Researcher: The target is a sterol-binding protein from Myxococcia: MSEVKSTFEQIQERFDAGADLGDLAAVYVFKLGDDAGDWTLRIADGKGSVEEGAAEDGTCTINVSAENFVNMVSKKANPQMLFMTGKLKVTGNMGQALKLQKVLG

The starting nanobody, numbered sequentially, is: QVKLQESGGGLVQPGGSLRLSCASSVPISRLFEMGWYRQAPGKQRELVAGILINGFKGYADSVKGRFTISRDDAKNTVFLQMNSLTTEDTAVYYCNAKRVGPYEEYDYWGQGTQVTVSS

Predicted complex (target, then binder):
């Protein structure tokens, strides 16, 4: 739980520091399971923000365990490999799904 | 409905090579991912190699440097070139395709082709 929250804080810090998000406009909803809950990354106009909870206007939904989520952000796991092995599930906008690794840093 | 047909399996000696093919009933340019999985007796099915629609290729550690996945969109076919085979590569190899929909993922599997590495 605290590791997940710390990880989302790191993502927000990267966004605040001016991460290159290009012209991406997306609302990623992460469903992490266990007690980690749902989280939303909202990206528009070269900016990104992290929100607790699942946004109703989500455009790309990612189902992944909290452990694998933390490993993705810390670069211990590759999102494309997690997808190929069934440990990450994606629904919604396919193009936004392909950009997930860039978004997470 | 996506139908997948594997071919190219067989018996080969250690150190040998095989090339697997997987023909798709729909344009593979519509498929988010195509890949190869294998299952040896008594073991769980495991990823061997995959190729995403954007060209990213992923390999299991056990096959890196020996196996190469490729695709031919004009033939609606994905290939797995398998070199330097060992007895540990003996398994049924399954072709897999994945689509991403607005509300669901869709998974499609071939019937499998046997690869046996034995002296």
């Amino acid at each position: 739980m605290s590791e997940v929250k710390s990880t989302f804080e790191q993502i927000q810090e990267r966004f605040d520091a001016g991460a290159d998000l290009g012209d991406l406009a997306a609302v990623y909803v992460f469903k992490l399971g266990d007690d980690a809950g749902d989280w939303t990354l909202r990206i528009a106009d070269g900016k990104g923000s992290v929100e607790e909870g699942a946004a109703e206007d989500g455009t790309c939904t990612i189902n992944v365990s909290a452990e694998n989520f933390v490993n993705m952000v810390s670069k211990k796991a590759n999102p494309q490999m997690l997808f190929m092995t069934g440990k990450l599930k994606v629904t919604g906008n396919m193009g936004q799904a392909l950009k997930l690794q860039k978004v997470l840093g | 409905q996506v139908k997948l047909q594997e071919s190219g399996g067989g018996l080969v000696q250690p150190g040998g090579s095989l090339r697997l093919s997987c023909a798709s009933s729909v344009p593979i340019s519509r498929l988010f991912e195509m890949g190869w999985y294998r299952q040896a007796p008594g073991k769980q099915r495991e990823l061997v190699a995959g190729i995403l629609i954007n060209g990213f290729k992923g390999y299991a550690d056990s096959v890196k440097g020996r196996f190469t996945i490729s695709r031919d969109d004009a033939k609606n076919t994905v290939f797995l070139q398998m070199n330097s085979l060992t007895t540990e590569d003996t398994a049924v190899y399954y072709c897999n395709a994945k689509r991403v929909g607005p509300y669901e993922e869709y998974d499609y599997w071939g019937q499998g082709t046997q690869v046996t590495v034995s002296s």

Modeller: All structures and binding effects here are computed predictions, not measurements.

Researcher: Take the starting design as the template. Its E104, in CDR3, grazes the target's T91. Does E104→P damage the interface?

Modeller: No, binding likely holds, but without a gain the template stays. Proline also grazes T91. The binder's V100 loses contact with T91, and its E105 loses a hydrogen bond to the target's V90 backbone, at no evident cost.

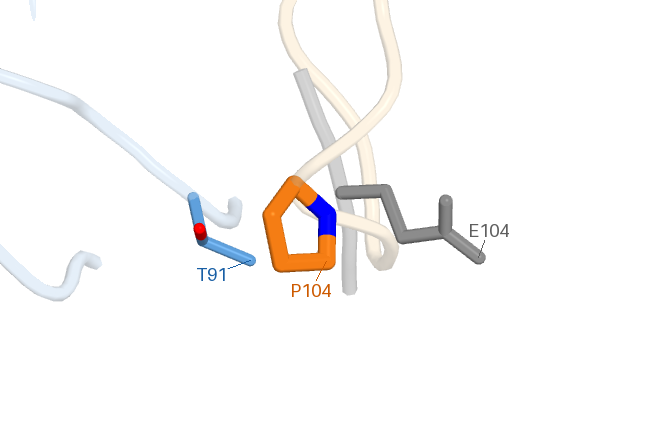
E104→P beside T91, with the old side chain gray, the new one orange and target residues blue. Each close-up shows one of several predicted models, with close polar atoms joined by dashes; the text follows the consensus of the predictions, so the two can differ.

Researcher: V100 rests on the target's V90 and T91, while E105 lies against K89 and bonds to the V90 backbone. Is binding better after V100→L + E105→Y?

Modeller: No, it's predicted to be worse. Both new residues move onto the target's M94, the tyrosine also meeting F83, and the binder's G101 loses its backbone hydrogen bond to G92. The larger side chains may pull CDR3 off the target's strand, though neither can be blamed alone.

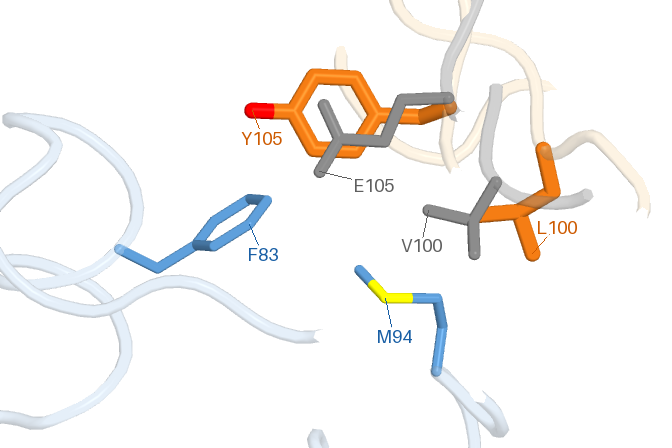
V100→L + E105→Y near the target's F83 and M94, with the old binder overlaid on the new pose.

Researcher: N54, in CDR2, touches the target's L98, and V100 sits on V90 and T91. True or false: N54→L + V100→H would outperform the template.

Modeller: False, it is expected to underperform badly. No reliable binding arrangement emerges, so there are no new contacts to show which substitution is responsible.

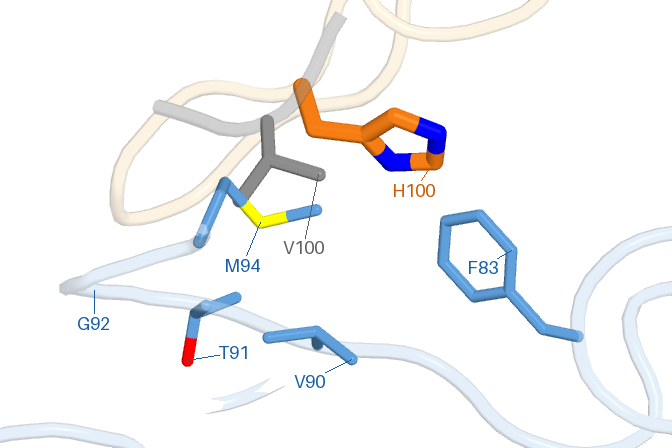
V100→H among the target's F83, V90, T91, G92 and M94.

Researcher: Y103, in CDR3, only brushes the target's T91. What is the net effect of Y103→W?

Modeller: No net effect is predicted, and the template stays. Tryptophan brushes T91 just as lightly, so its larger ring apparently finds nothing more to cover.

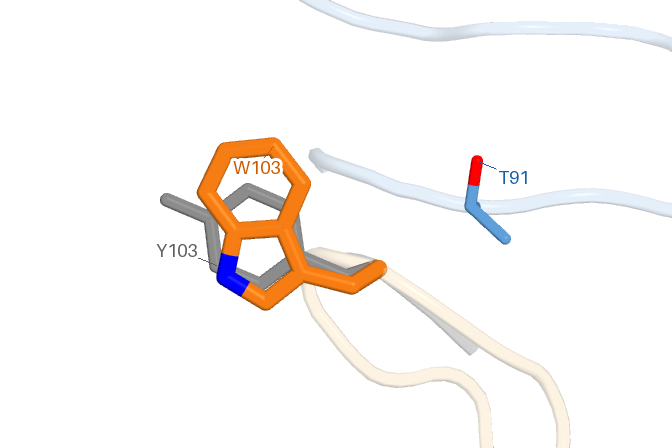
Y103→W next to the target's T91.

Researcher: G50, in CDR2, has slight contact with the target's M84. Does G50→L harm the interface?

Modeller: Yes, binding likely suffers severely, and the complex can't be placed with confidence. Having no side chain, glycine may leave room for M84 that leucine would take away.

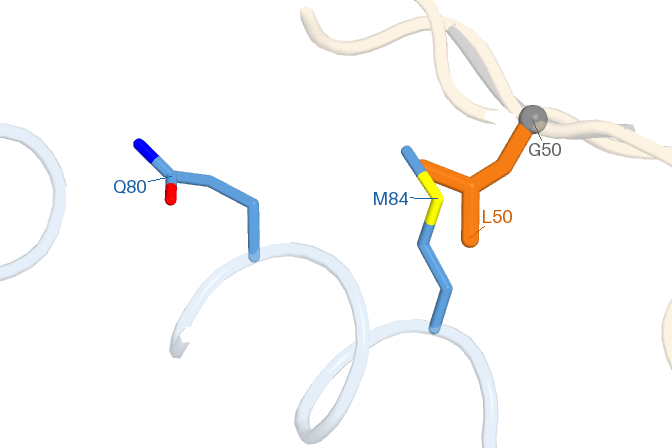
G50→L, overlaid on the template's pose, near the target's Q80 and M84.

Researcher: F32, in CDR1, contacts the target's F83, M94, A97 and L98. L52, in CDR2, contacts Q80, F83 and M84. Does F32→I + L52→F improve binding?

Modeller: Yes, the prediction is better, and this becomes the template. I32 keeps those partners except A97, F52 keeps all of leucine's, and the binder's E33 leaves F83. An aromatic ring may cover this largely hydrophobic helix more fully, but the gain belongs to the pair.

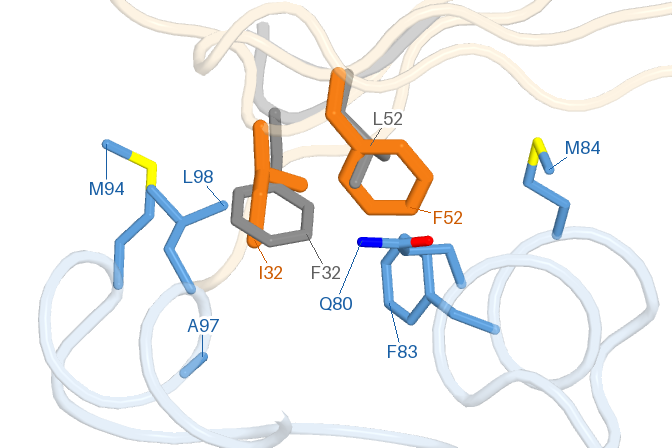
F32→I + L52→F against the target's Q80, F83, M84, M94, A97 and L98.

Researcher: Back to G50, at the edge of the target's M84. True or false: G50→I would beat the template.

Modeller: False, it is predicted to fall far behind, with no dependable pose. Isoleucine branches closer to the backbone than leucine and presumably crowds the same space.

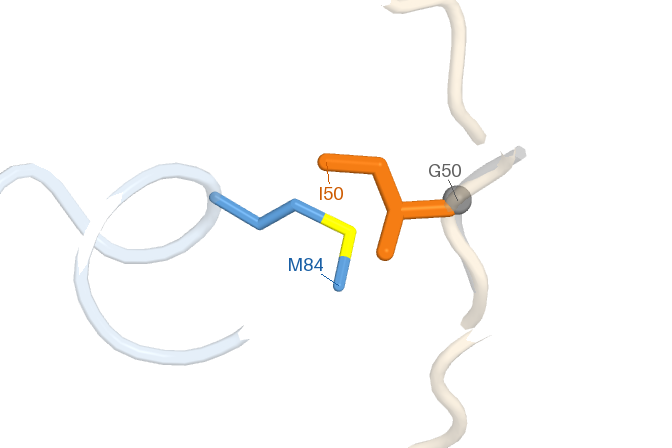
G50→I, overlaid on the template's pose, beside the target's M84.

Researcher: F52 covers the target's Q80, F83 and M84. E105 now touches F83 and K89 and bonds to the V90 backbone. What is the net effect of F52→S + E105→N?

Modeller: A large predicted loss. Serine only skims Q80. Asparagine keeps the hydrogen bond but gives up F83 and K89, and the binder's V100 leaves V90, although E33 regains F83. Lost hydrophobic cover and a lost negative charge near K89 could both contribute.

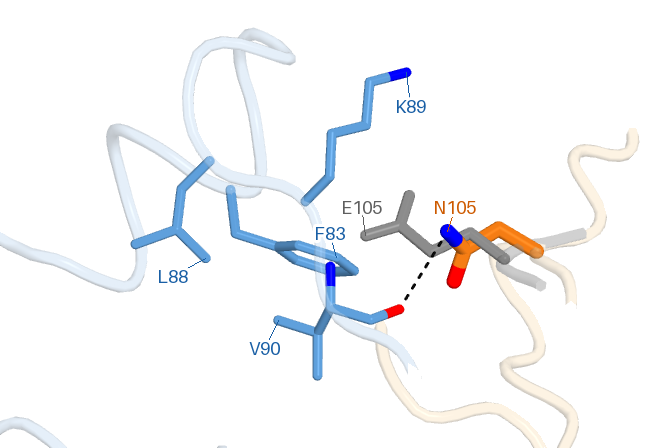
E105→N near the target's F83, L88, K89 and V90.

Researcher: G58, in CDR2, lightly touches the target's M81 and M84. Does G58→I damage the interface?

Modeller: Yes, binding likely suffers greatly, and no convincing complex forms. This glycine may also leave clearance for the target's helix, or allow a backbone shape that isoleucine resists.

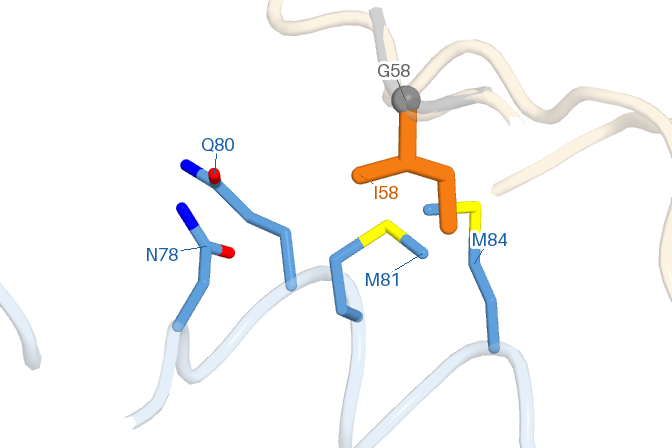
G58→I, overlaid on the template's pose, near the target's N78, Q80, M81 and M84.

Researcher: N54 now just grazes the target's L98, while E105 holds F83, K89 and the V90 backbone. Is binding better after N54→F + E105→I?

Modeller: No, it's computed to be far worse, and the pose is too uncertain to read. Isoleucine can't make a side-chain hydrogen bond, and phenylalanine may be too bulky at 54, but their effects can't be separated.

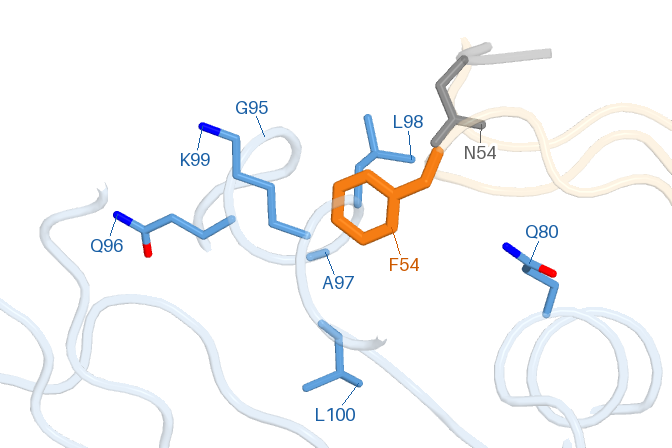
N54→F, overlaid on the template's pose, near the target's Q80 and G95 through L100.

Researcher: F56, in CDR2, leans on the target's Q80. True or false: F56→S would outperform the template.

Modeller: False, it is expected to underperform. Serine hardly reaches Q80, and new contact between the binder's L47 and the target's M81 doesn't compensate. A broad ring probably gives the glutamine a better surface to lie against.

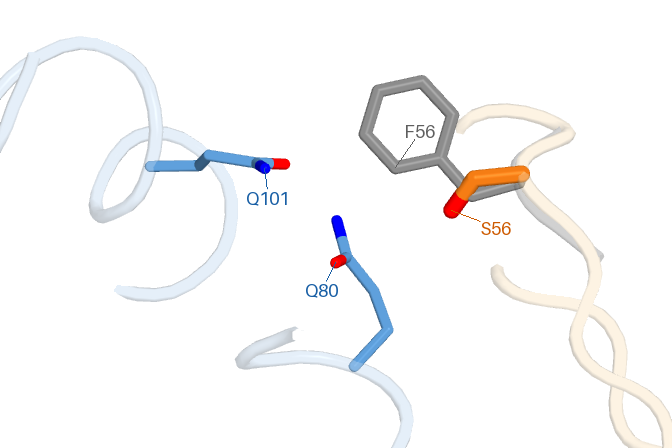
F56→S near the target's Q80 and Q101.

Researcher: E33, in CDR1, rests against the target's M84, and Y103 brushes T91. What is the net effect of E33→D + Y103→L?

Modeller: A heavy predicted loss, with no trustworthy pose. Aspartate's shorter chain may hold its charge awkwardly near a hydrophobic surface, but losing the ring at 103 could matter too.

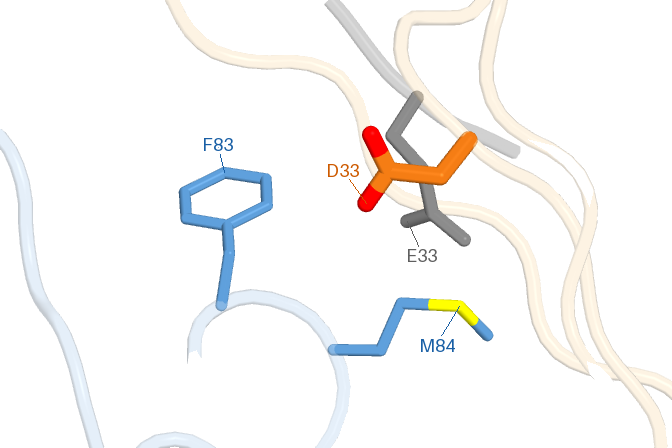
E33→D beside the target's F83 and M84.

Researcher: L31, in CDR1, has no consistent contact with the target. Does L31→F hurt binding?

Modeller: No, it likely benefits binding, and the template now carries it. Phenylalanine makes only glancing contact with the target's M94, too little to explain the gain.

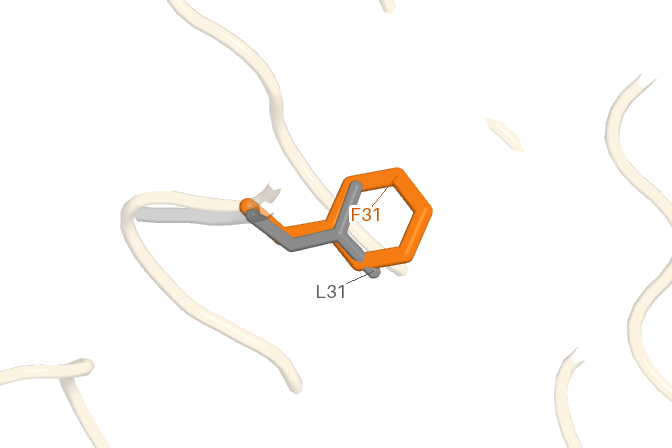
L31→F, with no target residue close enough to be drawn.

Researcher: G50 still just touches the target's M84. Is binding better after G50→A?

Modeller: No, it's predicted to be far worse. Alanine does press against M84, and the binder's F56 picks up M81. But framework Y37 loses its hydrogen bond to the M84 backbone, and N54 loses contact with the target's L98. Even a methyl group seems to keep the helix from seating properly, consistent with the leucine and isoleucine results.

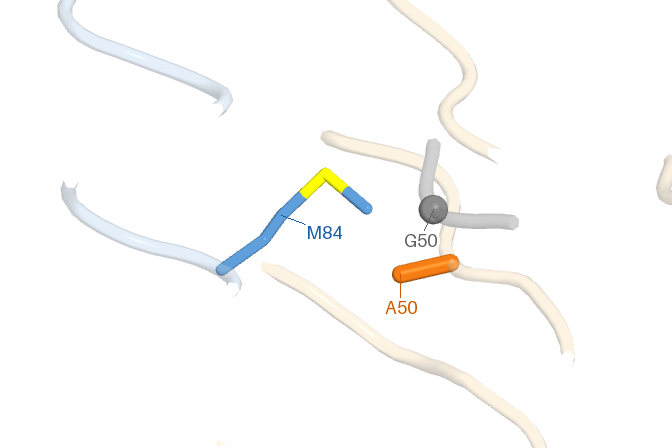
G50→A next to the target's M84.

Researcher: I32 contacts the target's F83, M94 and L98. True or false: the reversion I32→F would outperform the template.

Modeller: False, the two are predicted to tie, so I32 stays. Phenylalanine adds A97 back without benefit. Either hydrophobic residue seems to serve, which suggests that L52→F drove the earlier paired gain.

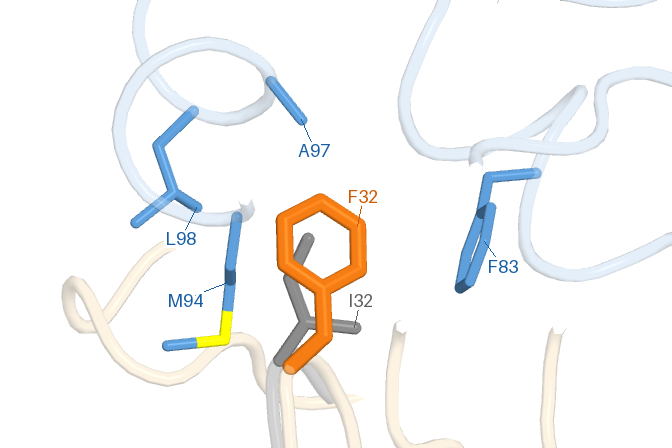
I32→F among the target's F83, M94, A97 and L98.

Researcher: F52 lies across the target's Q80, F83 and M84. What is the net effect of F52→E?

Modeller: A large computed loss, and no well-defined complex. Burying a carboxylate against F83 and M84 would strip away its water without supplying a counter-charge, which probably explains the loss.

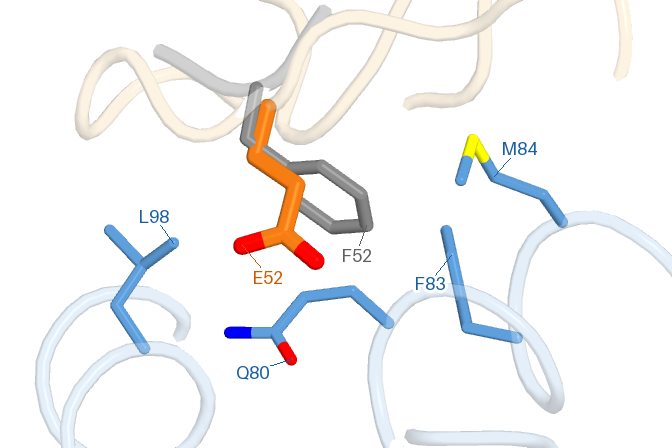
F52→E, overlaid on the template's pose, near the target's Q80, F83, M84 and L98.

Researcher: E33 sits against the target's M84. Does E33→V damage the interface?

Modeller: No, binding likely improves, and this becomes the template. Valine contacts both F83 and M84, and the binder's L47 gains M81. A compact nonpolar side chain plausibly suits this patch better than an acid, which also fits the aspartate variant.

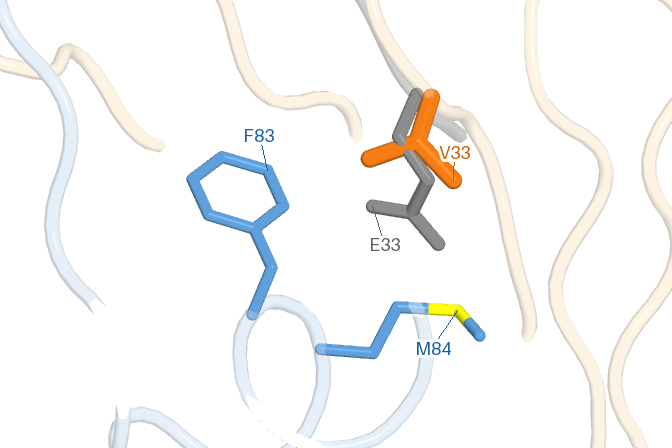
E33→V against the target's F83 and M84.

Researcher: F56 rests on the target's Q80, and E104 grazes T91. Is binding better after F56→Y + E104→D?

Modeller: Not better; it's predicted to be about the same, so neither is kept. Tyrosine retains Q80 and adds a hydrogen bond to the target's N78, while aspartate still grazes T91. The new bond may merely replace one to water.

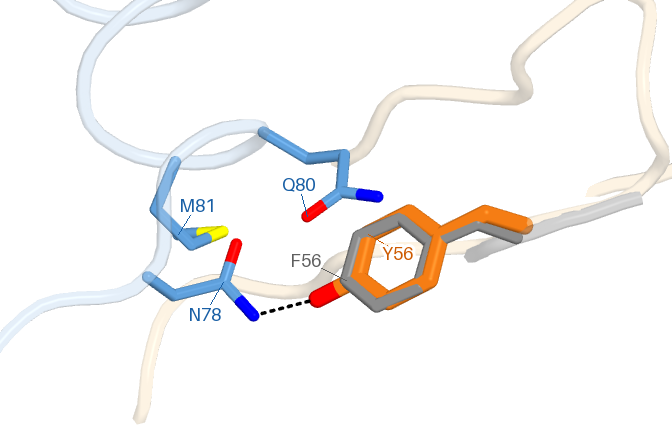
F56→Y near the target's N78, Q80 and M81.

Researcher: Which design is best overall?

Modeller: The one with L31→F + F32→I + E33→V + L52→F. It has a confidently modelled interface and is predicted to bind far better than the start: QVKLQESGGGLVQPGGSLRLSCASSVPISRFIVMGWYRQAPGKQRELVAGIFINGFKGYADSVKGRFTISRDDAKNTVFLQMNSLTTEDTAVYYCNAKRVGPYEEYDYWGQGTQVTVSS

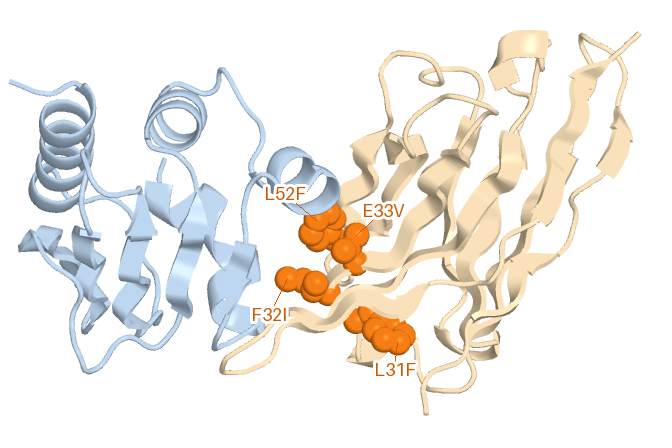
The final complex, with the target pale blue, the binder pale orange and side chains that differ from the start as orange spheres.

Researcher: What does this target want from a binder?

Modeller: The predictions favor hydrophobic cover over its helical F83, M84, M94 and L98. On the binder, that means isoleucine or phenylalanine at 32, valine at 33 and phenylalanine at 52, plus an aromatic ring at 56 against the target's Q80. Phenylalanine at 31 helps for unclear reasons.

Around that core, the binder's L47 meets M81, M84 and T85, Y37 bonds to the M84 backbone, I53 and N54 touch L98, and K98 lies on F83. CDR3 holds the target's K89 to G92 through V100, G101 and E105. The predictions favor keeping N54, V100 and E105, though these were changed only in paired substitutions. Tryptophan at 103 and changes at 104 offer no predicted gain.

They disfavor acids at 33 and 52, serine in place of the ring at 56, isoleucine at 58, and even the smallest side chain at 50, where glycine appears to leave room for the target's M84.